# A minibinder against a hemerythrin-like domain

The starting design is a helical minibinder of 69 residues that rests its second, third and fourth helices against a hemerythrin-like domain-containing protein from Rhodospirillales.

Target sequence: MRLRWTDSMILGIPELDEAHRLLFMRLDAVAAAVEARLLEAAQIAFAEFEEANEQHFQFEEALFLKASSHEDDRHRATHSETRRIANNLKEAICDKGDFTAASKILGFLIPDLIIHLHQADATLARALQNSSVSA

Starting design: SLRRRVAELAREYGLSDSAKRYIIRILEADGPELGEYKLDGLIKLFKEDPEAREDFLDVFKDFAEAEEQ

Predicted structure:
């Protein structure tokens, strides 16, 4: 069970790209600790991932409130879905110490974030680049 | 439907049945409207960026195989 940051995930907005790289690094650390069944490490890694994820979502929501209204609702809906999945992972790791449940939930969260990057975040990045160019 | 569109994607790119089922499960998690939105992005990725497509499939392949045990 492995998550890798790849060059194909670069969207061309430096602050957004760095936030995505950090987010995926933090999520990979959670996955590694869960695979190793190291509870304290998993709890620490999850807290760091949760902070990065929330900062990333707040940063994006601030950007699309300034740029576009039609994609904003759907983009916010993807953030709400991801927060729900992340809360389930938090319960498994921090409340229950259930590595089997945590591993299963990671199998949904990791692909969900990859899809989110390539759909919602890529759309936001293109809108920002077009807005900047046509100034 | 979402499942038909994923089946078409799977047929076009030669995806395994396990990869197809896993994608459907992820996309259906929060209802068909959000699932269709996410599928639009996945289809675009598959057509426009072969390198990203292969990286994405590598992730799904690992998770899909582990879940089937």
């Amino acid at each position: 069970m492995r998550l890798r940051w790849t060059d194909s995930m670069i969207l061309g907005i430096p602050e957004l790209d760095e936030a995505h790289r950090l987010l995926f690094m933090r999520l990979d650390a959670v996955a590694a600790a869960v695979e190793a069944r190291l509870l304290e490490a998993a709890q620490i890694a999850f807290a760091e991932f949760e902070e990065a994820n929330e900062q990333h979502f707040q940063f994006e929501e601030a950007l699309f409130l300034k740029a576009s209204s039609h994609e904003d609702d759907r983009h916010r809906a993807t953030h709400s879905e991801t927060r729900r999945i992340a809360n389930n992972l938090k319960e498994a790791i921090c409340d229950k110490g259930d590595f089997t449940a945590a591993s299963k939930i990671l199998g949904f969260l990791i692909p969900d974030l990859i899809i989110h990057l390539h759909q919602a975040d890529a759309t936001l990045a293109r809108a920002l680049q077009n807005s900047s160019v046509s100034a | 439907s979402l499942r038909r569109r994923v089946a078409e994607l799977a047929r076009e790119y030669g995806l395994s049945d396990s990869a197809k089922r896993y994608i459907i499960r992820i996309l259906e998690a929060d209802g068909p409207e959000l699932g269709e939105y996410k599928l639009d992005g996945l289809i675009k990725l598959f057509k426009e960026d072969p390198e990203a497509r292969e990286d994405f499939l590598d992730v799904f392949k690992d998770f899909a195989e582990a879940e089937e045990q």

Binder helix 2 lies over target Gly107, Phe108 and Pro111. Helix 3 reaches from target Arg74 and Glu81 across to His118 and Gln119, while helix 4 covers a nonpolar patch that includes target Met1, Ile110, Pro111 and Ile114.

All structures and binding outcomes here are computed predictions, not measurements. Every swap changes a binder residue, and each variant is built on and compared with the current lead, the best design so far.

## The central contacts and helix 2

Gly41 makes a backbone hydrogen bond to target Gln119, and Val59 touches target Ile114. Does Gly41Gln + Val59Leu make a weaker binder?

Yes, it is predicted to be weaker. No reliable bound structure emerges, so crowding by the larger side chains is only a guess.

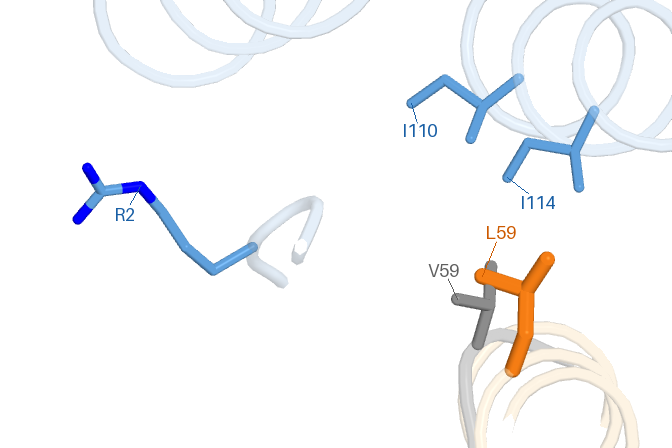
Val59Leu near target Ile110 and Ile114, with the old side chain gray, the new one orange and target residues blue. Here and below, any dashes link polar atoms that lie close in one sampled model; some don't hold up in repeat predictions, and the text doesn't count them.

Ile26 rests on target Phe108 and Pro111, while Asp30 sits against the like-charged target Glu81. Is Ile26Val + Asp30His predicted to improve on the current lead?

No, they are roughly equal, and the starting design stays. Val26 keeps only target Phe108, and His30 hydrogen-bonds to target Asp112. Reduced repulsion may offset lost packing, or neither may matter much.

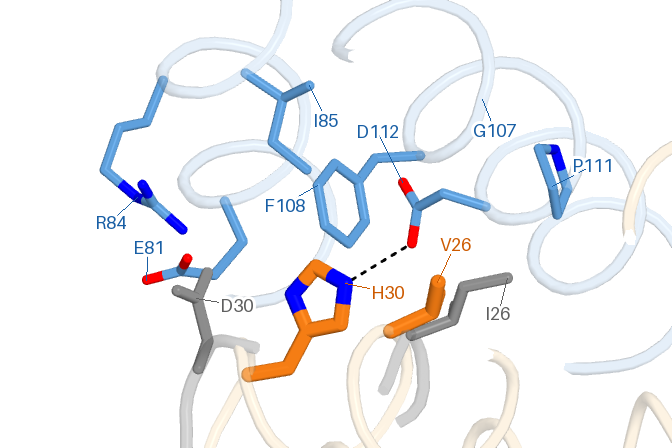
Ile26Val + Asp30His near target Glu81, Phe108, Pro111 and Asp112.

Arg25 leans on target Phe108, and Gly41 bonds to target Gln119. Does Arg25Val + Gly41Ser damage binding?

It does; predicted binding suffers. The binder cannot be placed with confidence, leaving no contacts to explain why, though both setbacks so far replace Gly41.

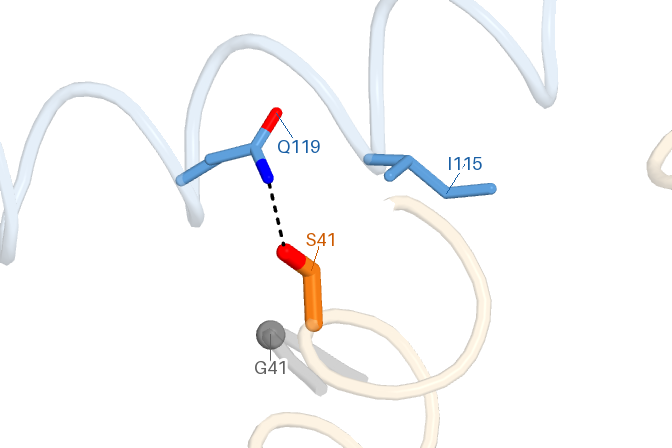
Gly41Ser near target Ile115 and Gln119.

## Around the target's N-terminus

Leu45 touches target His118, while Asp62 has no steady partner. Does Leu45Met + Asp62Tyr weaken the interaction?

No, the modelled interaction tightens, and this variant becomes the current lead. Met45 stays on target His118, and Tyr62 reaches target Met1. An aromatic ring covering a nonpolar side chain could explain the gain, although neither swap is tested alone.

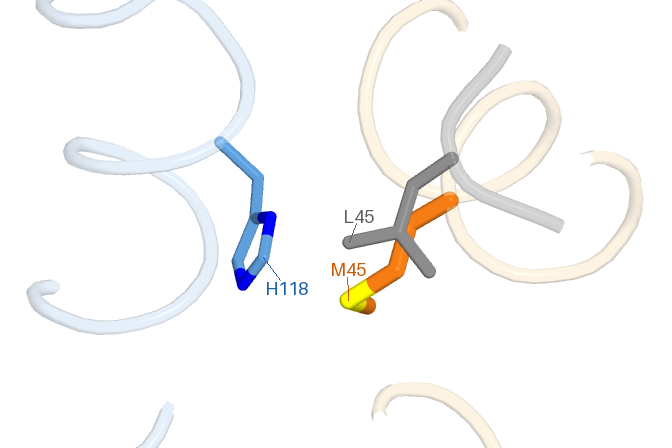
Leu45Met beside target His118.

Asp55 only grazes target Thr6, and Phe60 sits on target Pro111. Should you expect Asp55Gln + Phe60Leu to boost binding?

Yes, a large boost is predicted, and both swaps join the current lead. Gln55 lies against target Arg4 and hydrogen-bonds to its backbone, while Leu60 keeps target Pro111. Binder Leu42 and Met45 gain contacts with target Ile115 and Ile114, respectively. Glutamine's longer reach may help, as may closer seating around the smaller leucine.

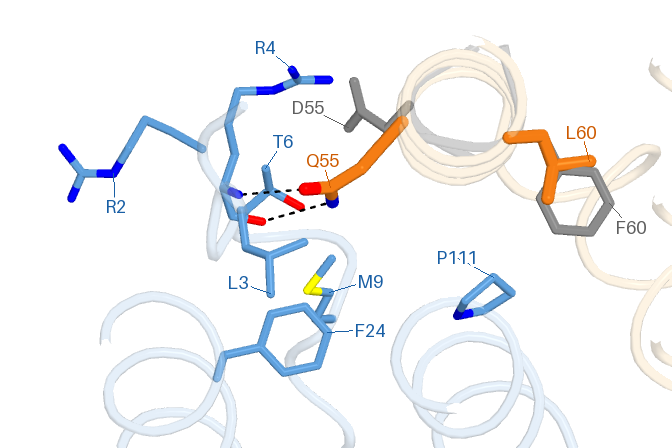
Asp55Gln + Phe60Leu near target Arg4, Thr6 and Pro111.

Leu34 touches target Ala77, and Gln55 holds the backbone of target Arg4. Does Leu34Gln + Gln55Ser leave binding intact?

No, it impairs predicted binding. Gln34 lies against target Glu81, and Ser55 hardly reaches target Arg4. Serine is probably too short to keep the backbone bond, though Gln34 may also cost something.

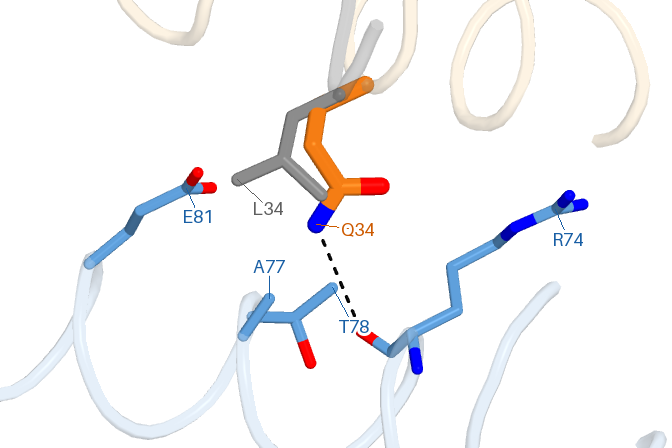
Leu34Gln near target Ala77, Thr78 and Glu81.

## Across the target's helical face

In the current lead, Gly41 just brushes target Gln119, while Tyr62 covers target Met1 and hydrogen-bonds to target Glu35. Does Gly41Phe + Tyr62Gln make a weaker binder?

Yes, the prediction is weaker binding. Phe41 presses on target Gln119, and binder Tyr37 loses its hold there, suggesting that bulk at position 41 displaces a useful neighbor. Gln62 retains target Met1 but not Glu35.

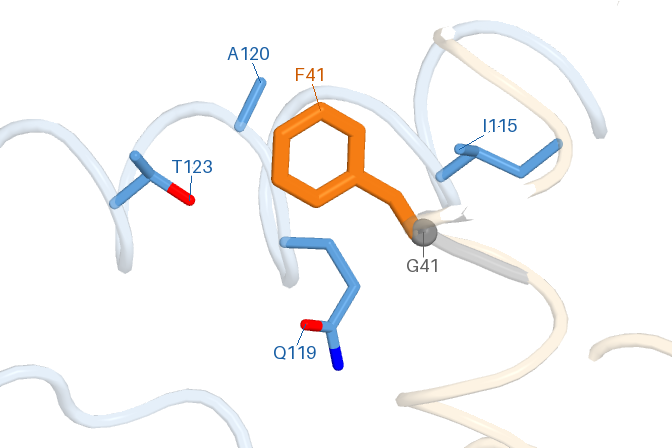
Gly41Phe near target Ile115, Gln119 and Ala120.

Ile26 contacts target Phe108 and Pro111, and the binder's loop residue Asp49 hydrogen-bonds to target Ser8 and His118. Is Ile26Val + Asp49Thr predicted to be an improvement?

No, it is about level, so the current lead stays. Val26 keeps both partners, while Thr49 touches target Ser8 without either hydrogen bond. Those bonds may add little because water can replace them.

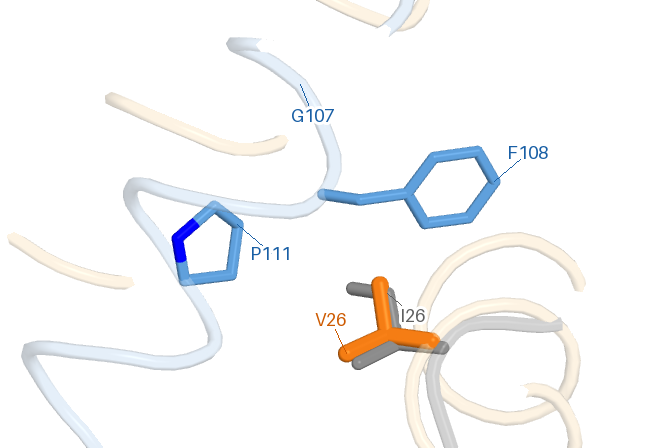
Ile26Val near target Gly107, Phe108 and Pro111.

Gln55 bonds to the backbone of target Arg4, and Val59 now nestles against target Ile110 and Pro111. Does Gln55Met + Val59Ala damage binding?

It does; computed binding suffers. Met55 touches target Leu3, Arg4, Met9 and Ile114 but loses the hydrogen bond, and Ala59 only skims target Met1 and Ile110. The added nonpolar contact apparently cannot repay those losses.

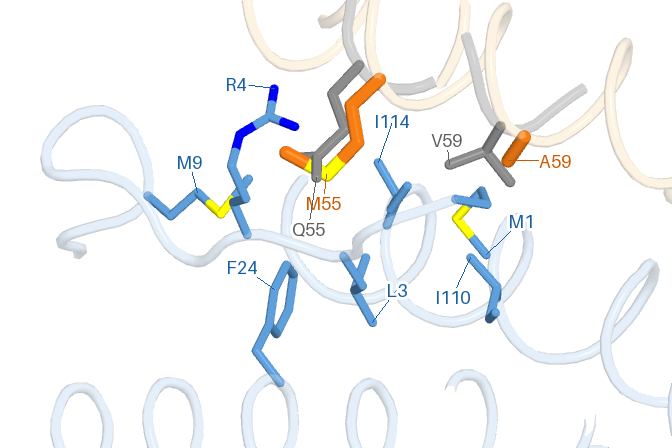
Gln55Met + Val59Ala near target Leu3, Arg4, Met9, Ile110 and Ile114.

Tyr37 lies against target Arg74, Thr78 and Gln119, with a hydrogen bond to target Glu71 and a backbone bond to target Gln119. Binder Glu54 has no lasting contact. Does Tyr37Thr + Glu54Asp weaken the interaction?

Yes, it weakens the modelled interaction. Thr37 touches and hydrogen-bonds to target Arg74 alone, and Asp54 remains unengaged. The likely cost is the lost ring, which spans two target helices.

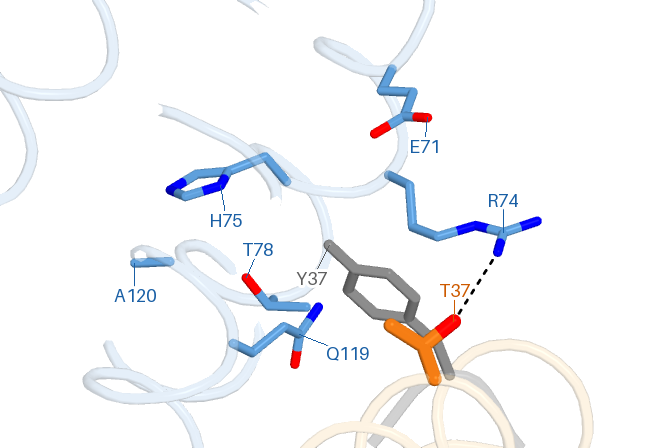
Tyr37Thr near target Glu71, Arg74, Thr78 and Gln119.

Tyr37 bridges target Glu71 and Gln119, while Val59 covers target Ile110 and Pro111. Should you expect Tyr37Lys + Val59Glu to boost binding?

No, expect a steep decline. With no dependable bound structure, the reasons are conjecture: lysine could be repelled by target Arg74, and glutamate would bring a charge onto a nonpolar patch.

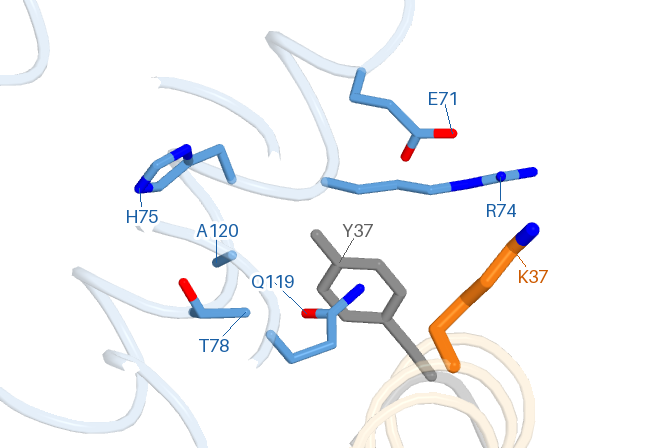
Tyr37Lys near target Glu71, Arg74 and Gln119.

## The far end of helix 4

Val59 meets target Ile110 and Pro111, and Tyr62 meets target Met1 and Glu35. Does Val59Ala + Tyr62Ala leave binding intact?

No, predicted binding is badly impaired. Ala59 scarcely reaches target Met1, Ala62 has no stable partner, and binder Phe56 and Phe63 lose target Ile114 and Met1, respectively. Trimming both side chains seems to loosen much of the helix.

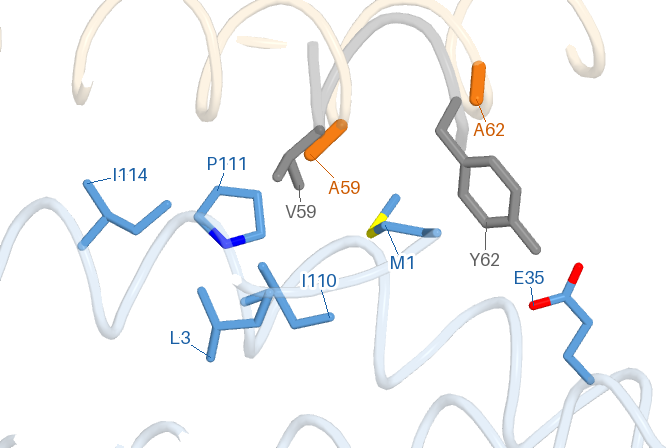
Val59Ala + Tyr62Ala near target Met1, Glu35, Ile110 and Pro111.

Tyr22 hydrogen-bonds to the backbone of target Gly107, and Phe63 sits among target Met1, Leu106, Gly107 and Ile110. Does Tyr22Glu + Phe63Glu make a weaker binder?

Yes, a far weaker one is predicted. Glu22 makes no steady contact, and Glu63 keeps only target Gly107. Glycine leaves a flat spot on a helix that probably suits rings better than carboxylates, which are costly to take out of water.

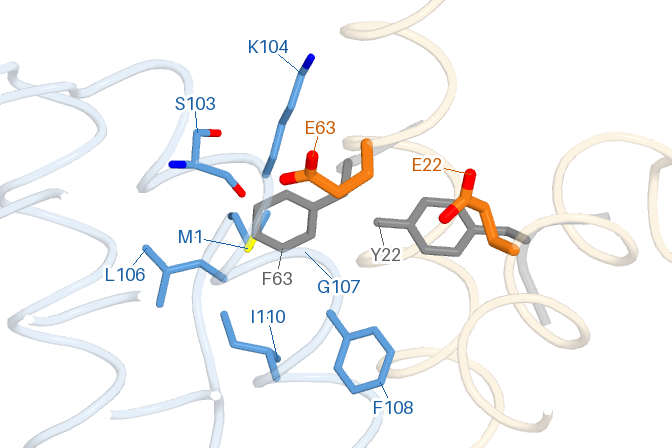
Tyr22Glu + Phe63Glu near target Met1, Leu106, Gly107 and Ile110.

Lys38 runs along target Thr78 and Ile115 and forms a salt bridge with target Asp112, while Phe63 covers the patch around target Gly107. Is Lys38Ala + Phe63Ile predicted to improve on the current lead?

No, it is a large step backward. The binder shifts, putting Ala38 on target Gln119 and Ile63 on target Gly107 and Phe108. Binder Tyr22 moves its hydrogen bond to the backbone of target Phe108. One or both original residues probably help hold the binder in register.

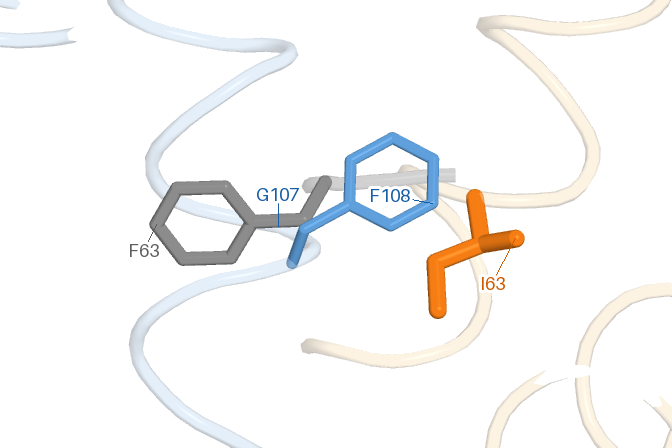
Phe63Ile near target Gly107 and Phe108, with the old binder laid onto the new pose.

Lys44 sits near the like-charged target Arg126, and Tyr62 engages target Met1 and Glu35. Does Lys44Gln + Tyr62Ser damage binding?

It does; modelled binding suffers. Gln44 has no regular partner, and Ser62 touches target Met1 without bonding to target Glu35. Losing the tyrosine appears to outweigh any relief from repulsion.

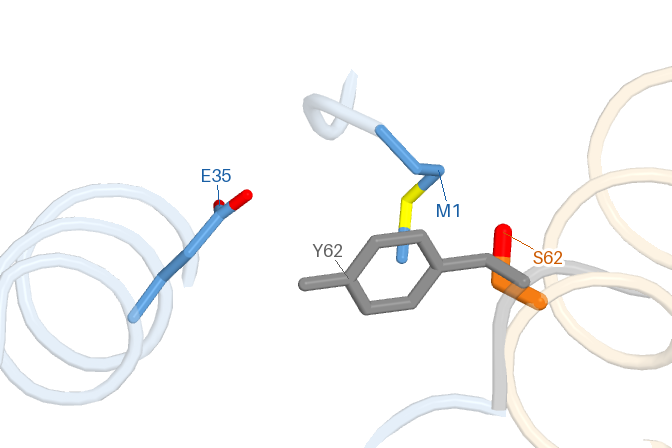
Tyr62Ser near target Met1 and Glu35.

## The early turns of helices 3 and 4

Leu34 rests on target Ala77, and Gln55 bonds to the backbone of target Arg4. Does Leu34Gln + Gln55Arg weaken the interaction?

Yes, the predicted interaction weakens greatly. Gln34 adds a hydrogen bond to target Thr78, while Arg55 bonds to target Thr6 in place of Arg4. Leu34Gln costs less when paired with Ser55, so arginine seems the poorer fit, perhaps through its bulk or its positive charge near target Arg4.

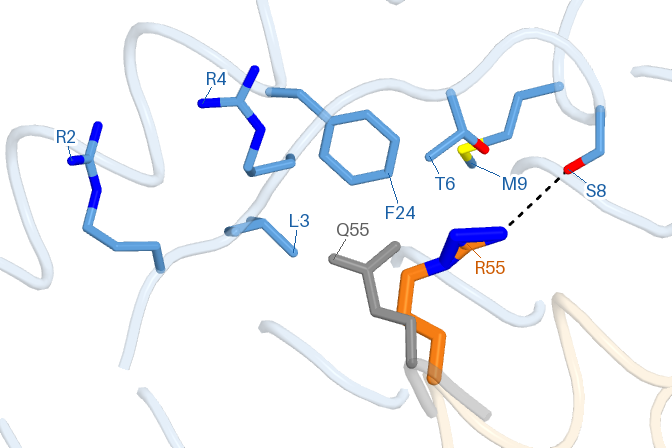
Gln55Arg near target Arg2, Arg4 and Thr6.

Tyr37 stretches from target Glu71 to Gln119, and Phe56 covers target Pro111, Ile114 and Ile115. Should you expect Tyr37Glu + Phe56Met to boost binding?

No, expect a sharp decline. Glu37 forms a salt bridge with target Arg74 and keeps the backbone bond to target Gln119, but loses target Glu71 and Thr78. Met56 retains all three partners, though binder Leu60 leaves target Pro111. A salt bridge and a flexible chain apparently cannot replace two broad rings.

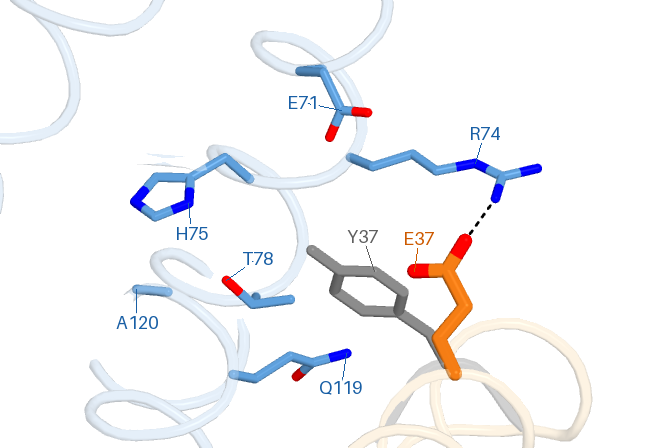
Tyr37Glu near target Glu71, Arg74, Thr78 and Gln119.

## The whole interface

The best design carries Leu45Met + Asp55Gln + Phe60Leu + Asp62Tyr. Its interface is modelled with confidence, and it is predicted to bind far better than the start.

Final design: SLRRRVAELAREYGLSDSAKRYIIRILEADGPELGEYKLDGLIKMFKEDPEAREQFLDVLKYFAEAEEQ

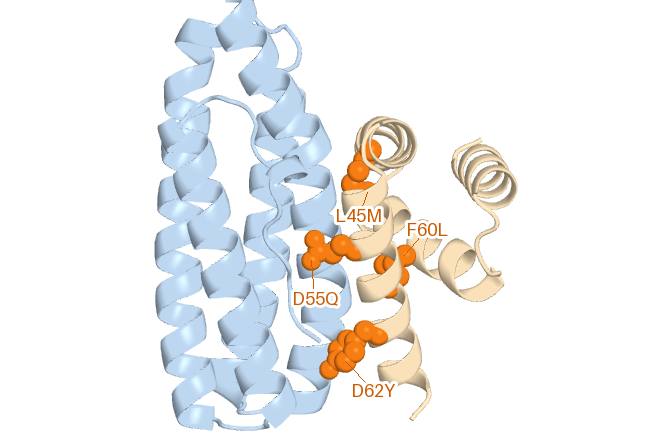
The final complex, with the target pale blue, the binder pale orange and side chains that differ from the start as orange spheres.

The predictions favor a binder that covers the target's nonpolar patch, from Met1 across Gly107 and Pro111 to Ile115, with aromatic and aliphatic side chains: Tyr22, Phe56, Val59, Leu60, Tyr62 and Phe63. Around that core, they favor Gln55 reaching the backbone of target Arg4, Tyr37 spanning two target helices, Lys38 pairing with target Asp112, and Gly41 leaving room for target Gln119. Binder positions 26, 30 and 49 look more tolerant.

Because the swaps come in pairs, these individual roles are inferences. Taken together, the predictions argue against adding a side chain at binder position 41, shrinking 59 or 62, or placing charges at 22, 37, 55, 59 or 63.